# An antibody Fv against an actinomycete ArsR family regulator

A phenylalanine near the end of a helix marked this site, with a short loop and a pair of strands beside it. The target was a DNA-binding transcriptional regulator of the ArsR family from Actinomycetes, possibly a single domain of it. Every structure and every effect on binding described here was predicted by computation, not measured.

Target sequence: MTHVADLHTVLAALAEPVRLEMTRRLFVTGEAVGCAALYDTVTKATASHHFKILREAGIVERHALGQGAAYTLRFEEVEAAYPGLLAAVLNAAPTR

Starting Fv: VH: EVQLVESGGVLVKPGGSLKLSCAASGFTFSKYNMSWVRQTPEKRLEWVATISLYVNKTYYTDDVKGRFTVSRDNARNNLFLQMSHLRSEDTGIYYCSRTDPLLQKGFWGRGTTLTVSS VL: DIQMTQSPTSLSVSVGETVTITCRISENSDYLLAWYQQKEGKSPQLLVYASDKLEDGVPSRFSGSGSGTQYSLKINSLQSEDFGNYYCQHSSFGLHTFGGGTKVEIK

In silico complex, binder last:
């Protein structure tokens, strides 16, 4: 069964500005988003690193779709583990 | 069985206002982004508006910004499109659309016809 | 806004011919593309999602392909029930864009 990491790991994953913005974009759109649409200024390799951290924390899920990859927010799973956490953090996140 | 049933389309004069409704059933409405798409008499498809599931964030095509408002009532499984300052180019069939959040597969209702004419 | 150019705008073809419809997106992106078919008097029906995956019940003579800025729908050995209008659709961040449509009609 897919798990959500402990609270410390989840919070650490969201604390980094690039990962916070990646997660915020998934939250506001409510649908799968292609990898390239989730970051602006970092390299593809740096973005892959950040996606790995978010995946391992259980916050996002990667899907091989079309000719590339897309991500979804594991909102229901994180909400079940930590009620109210994602909404509070992501609604407070500044728009980049 | 998934169903989307649009209603409210009528003949309206330019400058007028109208509210379209879409009744949804057969799925968990609150778990989907919902959209309005219109088809012009020339058979072009034009996306109009989307309302997202998590924060009710709304998105509009440029042409309708400031004139149209999309909203939803998750308790009653209804999607709405409030339209004002209607123009002849708003004439068309208005479809309610549900989009699968992962696969982005669209499911469309039967449509309701709006005519904006003198 | 993302611009989409769908071509050709119309095709006049015979049953049994192979048809290719293309959709170009103004910017390179890793976005999912869908293809819809609309027959006279009906609402659009999904054919292909995620650029290359067939919706359940769609005949295998339909296929989608492409990546980046260019995508195609191919109809092998077109049948009489395939006449109608075809549209590509792209979506990102709750924004959706449709191609201008392709009318496929009998020669």

Numbering runs sequentially along each chain. Binder residues carry VH or VL, and all others belong to the target. Each round mutated the best design so far, the incumbent.

## The heavy chain at the helix end

In round 1, VH Y54D ranked far lower than the starting design. The tyrosine, in CDR-H2, had rested against target F27, G30 and F75, whereas the aspartate variant could not be placed reliably. A short, charged side chain was probably a poor partner for two aromatic rings.

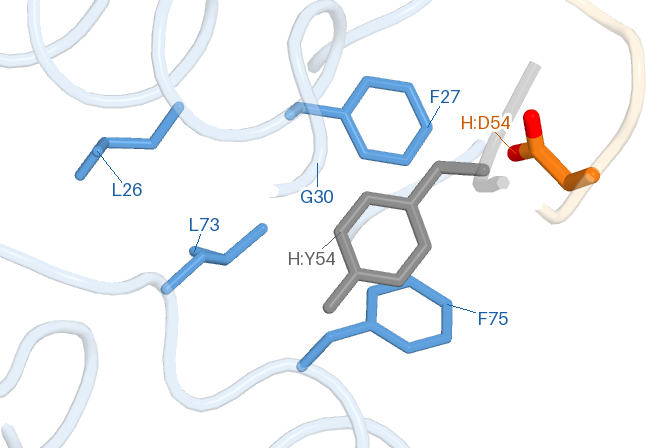
VH Y54D laid onto the earlier pose near target F27, G30 and F75, with the old side chain gray, the new one orange and target residues blue, as in all close-ups. Each close-up shows one of several predicted models, with close polar atoms joined by dashes; a bond that most other predictions lack is treated as absent in the text.

Round 2 tried VH N33R, which was far inferior by the score. The CDR-H1 asparagine had hydrogen-bonded to the backbone of target T29. With arginine the binding mode became uncertain, suggesting too little room for a long side chain so close to the target's main chain.

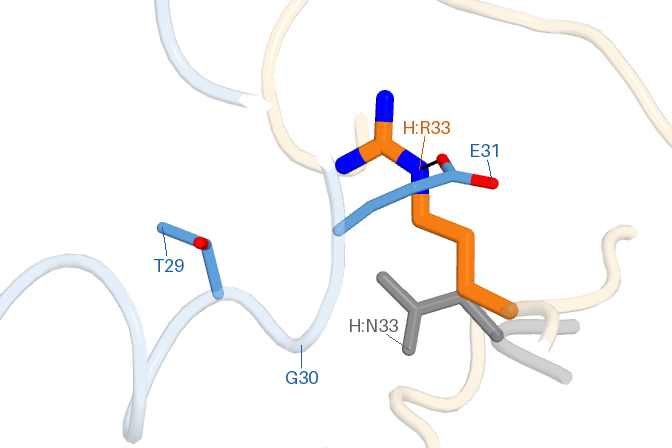
VH N33R beside target T29, G30 and E31.

## CDR-L3 and its surroundings

Round 3 combined VH T99Q/VL F93L and ranked far higher, becoming the incumbent. VH position 99, in CDR-H3, made no consistent target contact as either residue. The VL leucine lay against target R25, T29, V33 and A37, just as the phenylalanine had. The contacts therefore did not explain the gain, and this round could not apportion it.

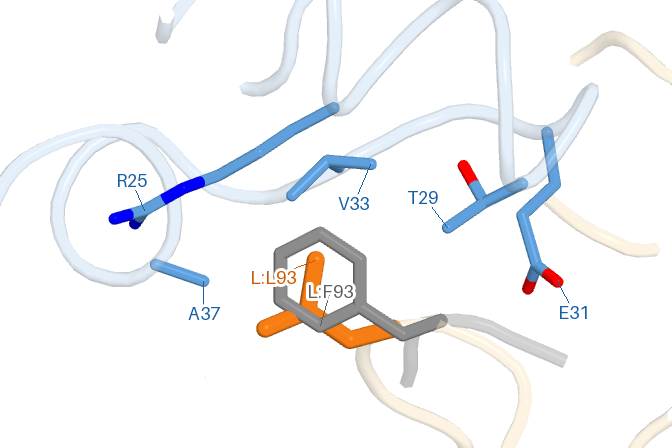
VL F93L among target R25, T29, E31, V33 and A37.

VL S91P ranked lower in round 4. The serine had only grazed target E31, and the proline made no lasting contact. Elsewhere, VL L32 lost target L65 and VL L93 lost target A37. Proline may have constrained the CDR-L3 backbone and displaced these nearby leucines.

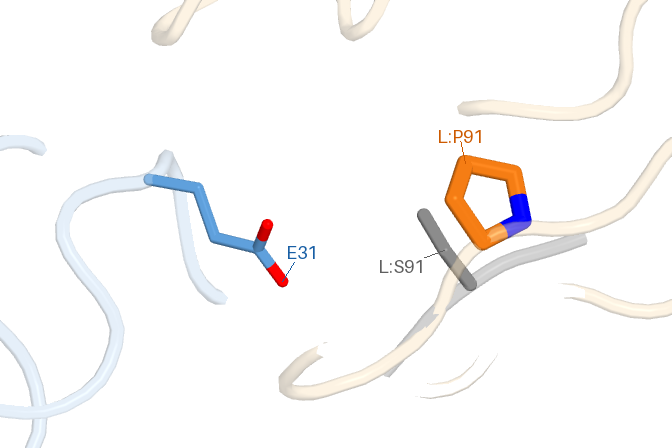
VL S91P next to target E31.

## CDR-H1, CDR-H2 and the strand face

In round 5, VH K31S/Y54L proved far inferior by the score. The serine gave up the lysine's salt bridge to target E76. The pose shifted, and the leucine met target H63 instead of the F27, G30 and F75 patch. Either loss could have let the Fv slide.

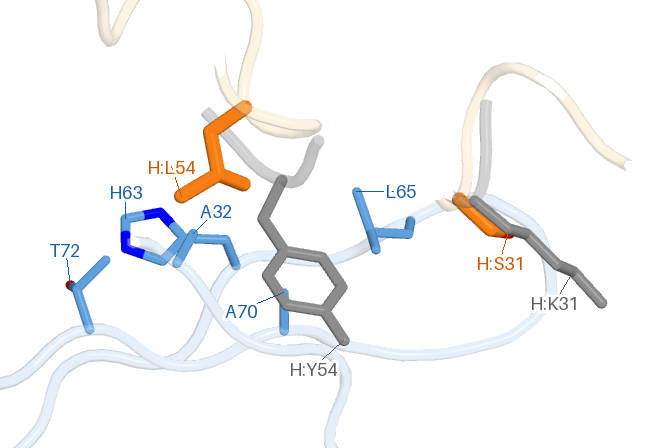
VH K31S/Y54L, with the old binder laid onto the new pose, near target A32, H63, L65, A70 and T72.

The round 6 pair, VL D30L/A50E, ranked below the incumbent. In CDR-L1, the aspartate had sat against target G34, and the leucine failed to keep that contact. In CDR-L2, the glutamate turned a glancing touch on target L65 into firmer packing and added a hydrogen bond to the G66 backbone. Those additions were not enough to carry the pair.

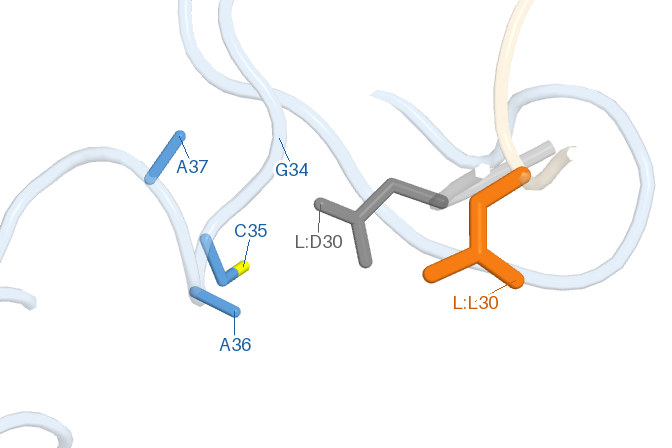
VL D30L beside target G34, C35, A36 and A37.

VH S52R/VL S92T followed in round 7 and ranked far lower. The VH arginine still leaned on target T29 but lacked the serine's hydrogen bond to the V28 backbone. The VL threonine lost a faint contact with target A37, while VH K57 left target V28 and VL L93 left A37. Crowding by arginine was plausible, though the mutations were not separated.

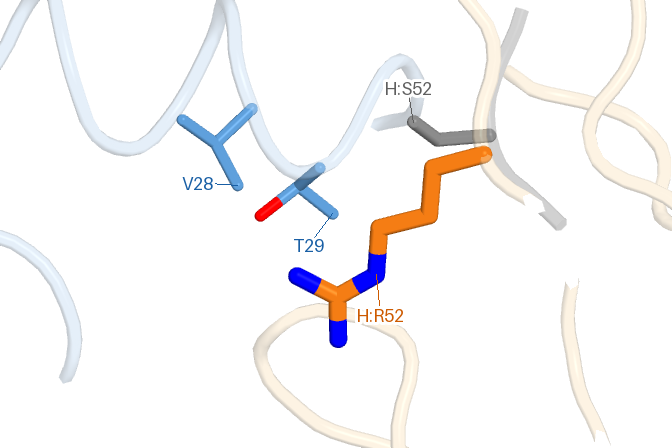
VH S52R beside target V28 and T29.

Round 8, VH N33Y/L102R, was far inferior by the score. The asparagine had bonded to the target T29 backbone and lain against G30, and the CDR-H3 leucine had contacted target T72. No dependable complex emerged for the variant. The tyrosine may have been too bulky, like arginine at VH position 33 before it, but the second mutation could also have contributed.

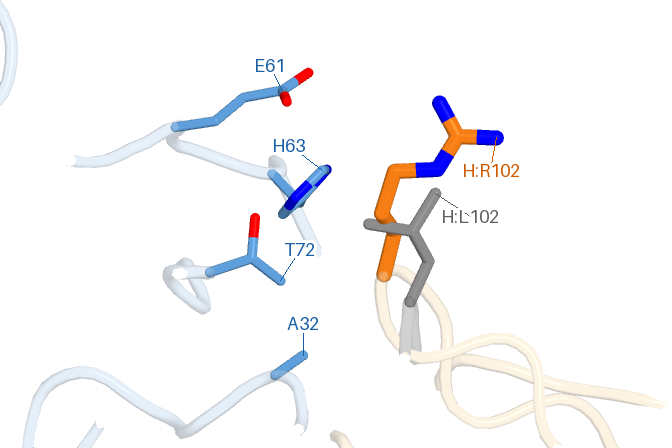
VH L102R near target A32, E61, H63 and T72.

With VH Y54A/VL G94V, round 9 ranked far lower. Alanine removed the ring that had covered target F27, G30 and F75. Valine added a branched side chain where the glycine backbone had hydrogen-bonded to target E31. The model found no convincing placement, and either mutation might have been responsible.

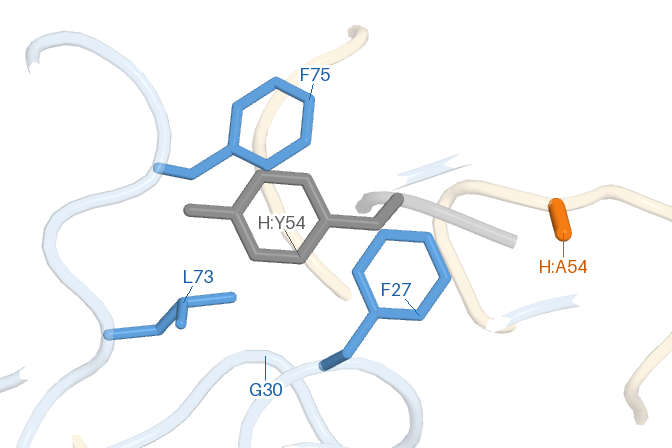
VH Y54A laid onto the earlier pose, near target F27, G30, L73 and F75.

## The edges of the site

In round 10, VL Y31L/G94L also ranked far below the incumbent. The CDR-L1 tyrosine had lain on target L65 and G66, and the glycine had supplied the backbone bond to target E31. The variant's pose was again unresolved. Both pairs that replaced VL G94 had fared badly, hinting at a tight fit there, although neither isolated it.

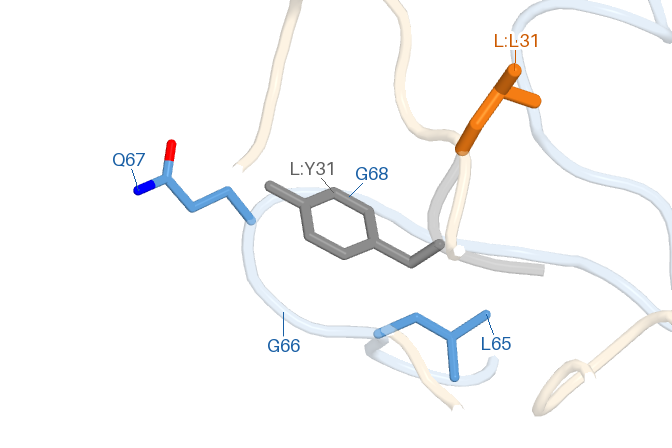
VL Y31L beside target L65, G66, Q67 and G68.

VH K31N, alone in round 11, was inferior by the score. The lysine's salt bridge to target E76 dwindled to a marginal contact. Asparagine, like the serine tried earlier, presumably lacked the reach and positive charge to pair with that glutamate.

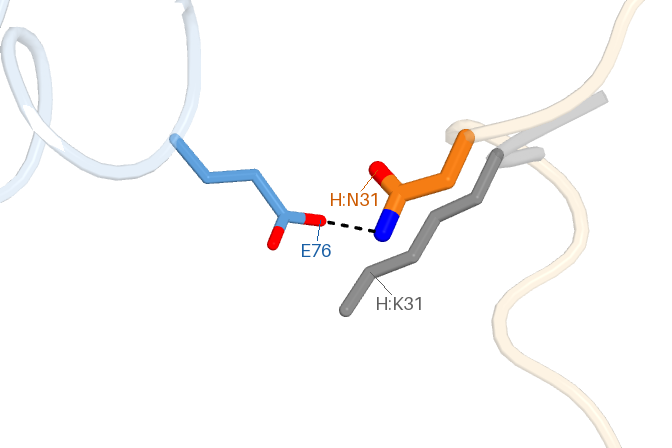
VH K31N facing target E76.

Round 12 introduced VL Y31G, which ranked higher and became the incumbent. The tyrosine's packing on target L65 and G66 shrank to a light touch on L65. The neighbouring VL D30, however, now packed against target C35 and hydrogen-bonded to the backbones of C35 and A36. Glycine probably gave the loop room or flexibility to bring the aspartate to the start of that helix, where free backbone NH groups suit a carboxylate.

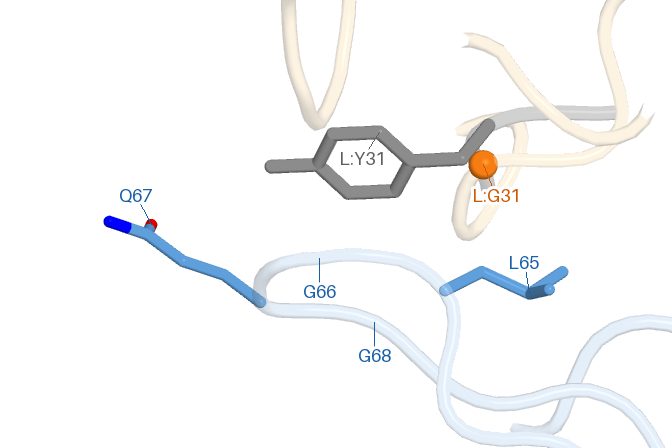
VL Y31G beside target L65, G66, Q67 and G68.

## Side chains around V28, V33 and A37 of the target

The reversion VL L93F ranked lower in round 13. Leucine had contacted target R25, V33 and A37, whereas phenylalanine met R25 and T29. VH Q104 gained packing and a hydrogen bond with target E31, but VL D30 lost its packing on C35. The branched leucine seemed to suit this hollow better than a rigid ring. That supported a share for VL F93L in the round 3 gain, leaving the role of VH T99Q unknown.

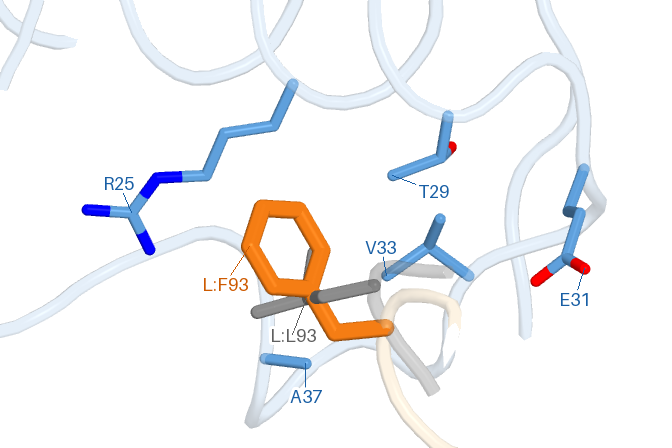
VL L93F among target R25, T29, E31, V33 and A37.

In round 14, VH V55T ranked about level with the incumbent and was not kept. The CDR-H2 valine had touched target F27 and V28, and threonine retained only F27. Their similar shapes may have made the swap tolerable.

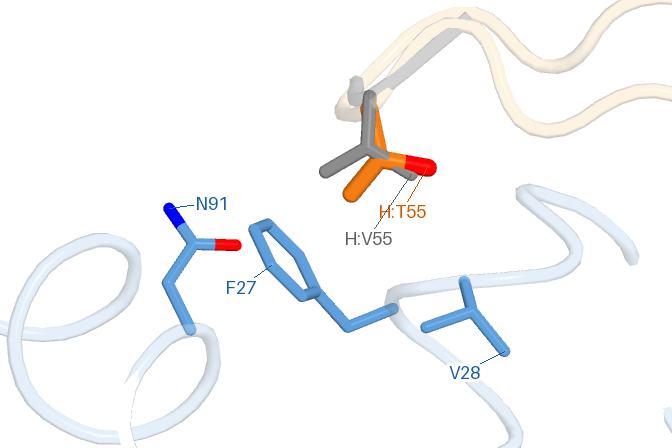
VH V55T near target F27, V28 and N91.

VH K57E/VL S92Y, in round 15, was roughly equivalent by the score, so the incumbent stood. The glutamate only brushed target V28, where the lysine had packed. The tyrosine settled against target A37, replacing the serine's faint contacts with E31 and A37. VL S91 and VL H96 gained hydrogen bonds to target E31, without net benefit.

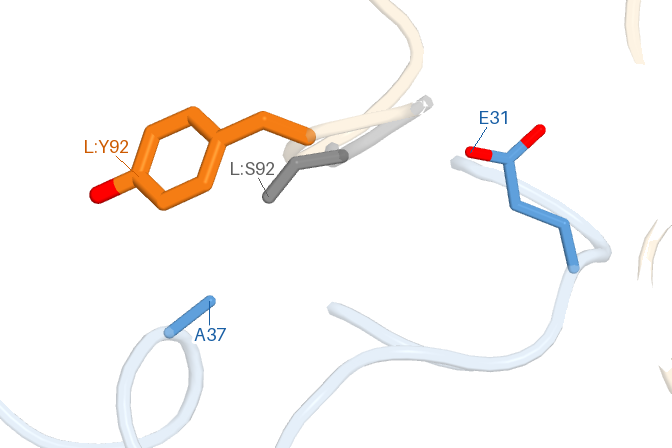
VL S92Y near target E31 and A37.

Round 16 tested VL S92Y alone, and the ranking again hardly moved, so it was not adopted. The tyrosine packed on target A37, and VH Q104 gained a hydrogen bond to target E31 and packing on E31 and A32. VL D30 lost its packing on target C35, so gains and losses may have cancelled. Together with round 15, this suggested that VH K57E mattered little.

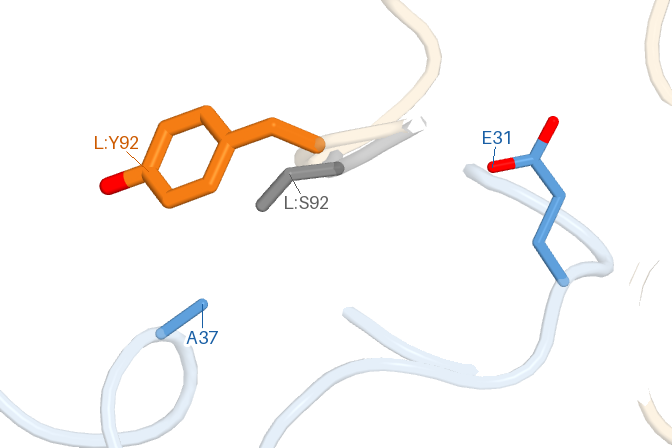
VL S92Y without a partner mutation, near target E31 and A37.

## What the site asks of a binder

The best design came from round 12 and carried VH T99Q/VL Y31G/VL F93L. It ranked far higher than the start, with a confidently predicted interface.

Final Fv: VH: EVQLVESGGVLVKPGGSLKLSCAASGFTFSKYNMSWVRQTPEKRLEWVATISLYVNKTYYTDDVKGRFTVSRDNARNNLFLQMSHLRSEDTGIYYCSRQDPLLQKGFWGRGTTLTVSS VL: DIQMTQSPTSLSVSVGETVTITCRISENSDGLLAWYQQKEGKSPQLLVYASDKLEDGVPSRFSGSGSGTQYSLKINSLQSEDFGNYYCQHSSLGLHTFGGGTKVEIK

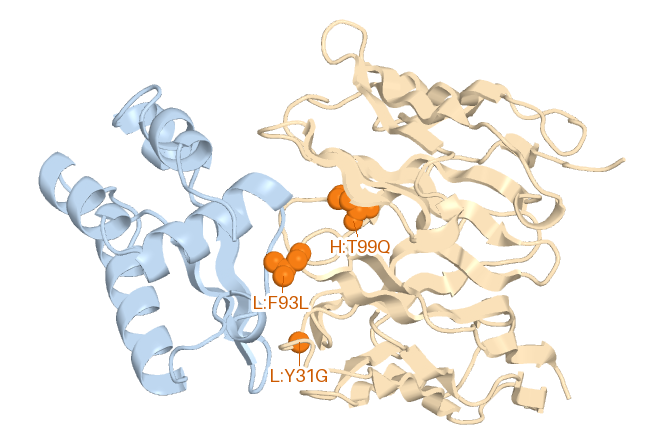
The whole final complex, with the target pale blue, the binder pale orange and side chains that differ from the start as orange spheres.

The predictions favored an aromatic ring at VH Y54, covering target F27, G30 and F75, and short polar side chains at VH N33 and VH S52, bonding to the backbone of target T29 and V28. They also preferred lysine at VH position 31, although its salt bridge to target E76 was not among the final model's contacts.

On the light chain, they favored leucine at VL position 93 against target R25, V33 and A37, and glycine at VL position 31, with VL D30 bonding to the backbone of target C35 and A36. VL L32 and VH L103 supplied hydrophobic cover for the strands at target L65 and H63. VL G94, bonded to target E31, appeared best left alone, on the evidence of paired mutations only.

The changes to avoid, by these predictions, were loss of the VH Y54 ring, bulk at the backbone-binding positions, and proline at VL position 91. VH positions 55 and 57 and VL position 92 tolerated threonine, glutamate and tyrosine respectively, but extra contacts with target E31 did not by themselves improve predicted binding.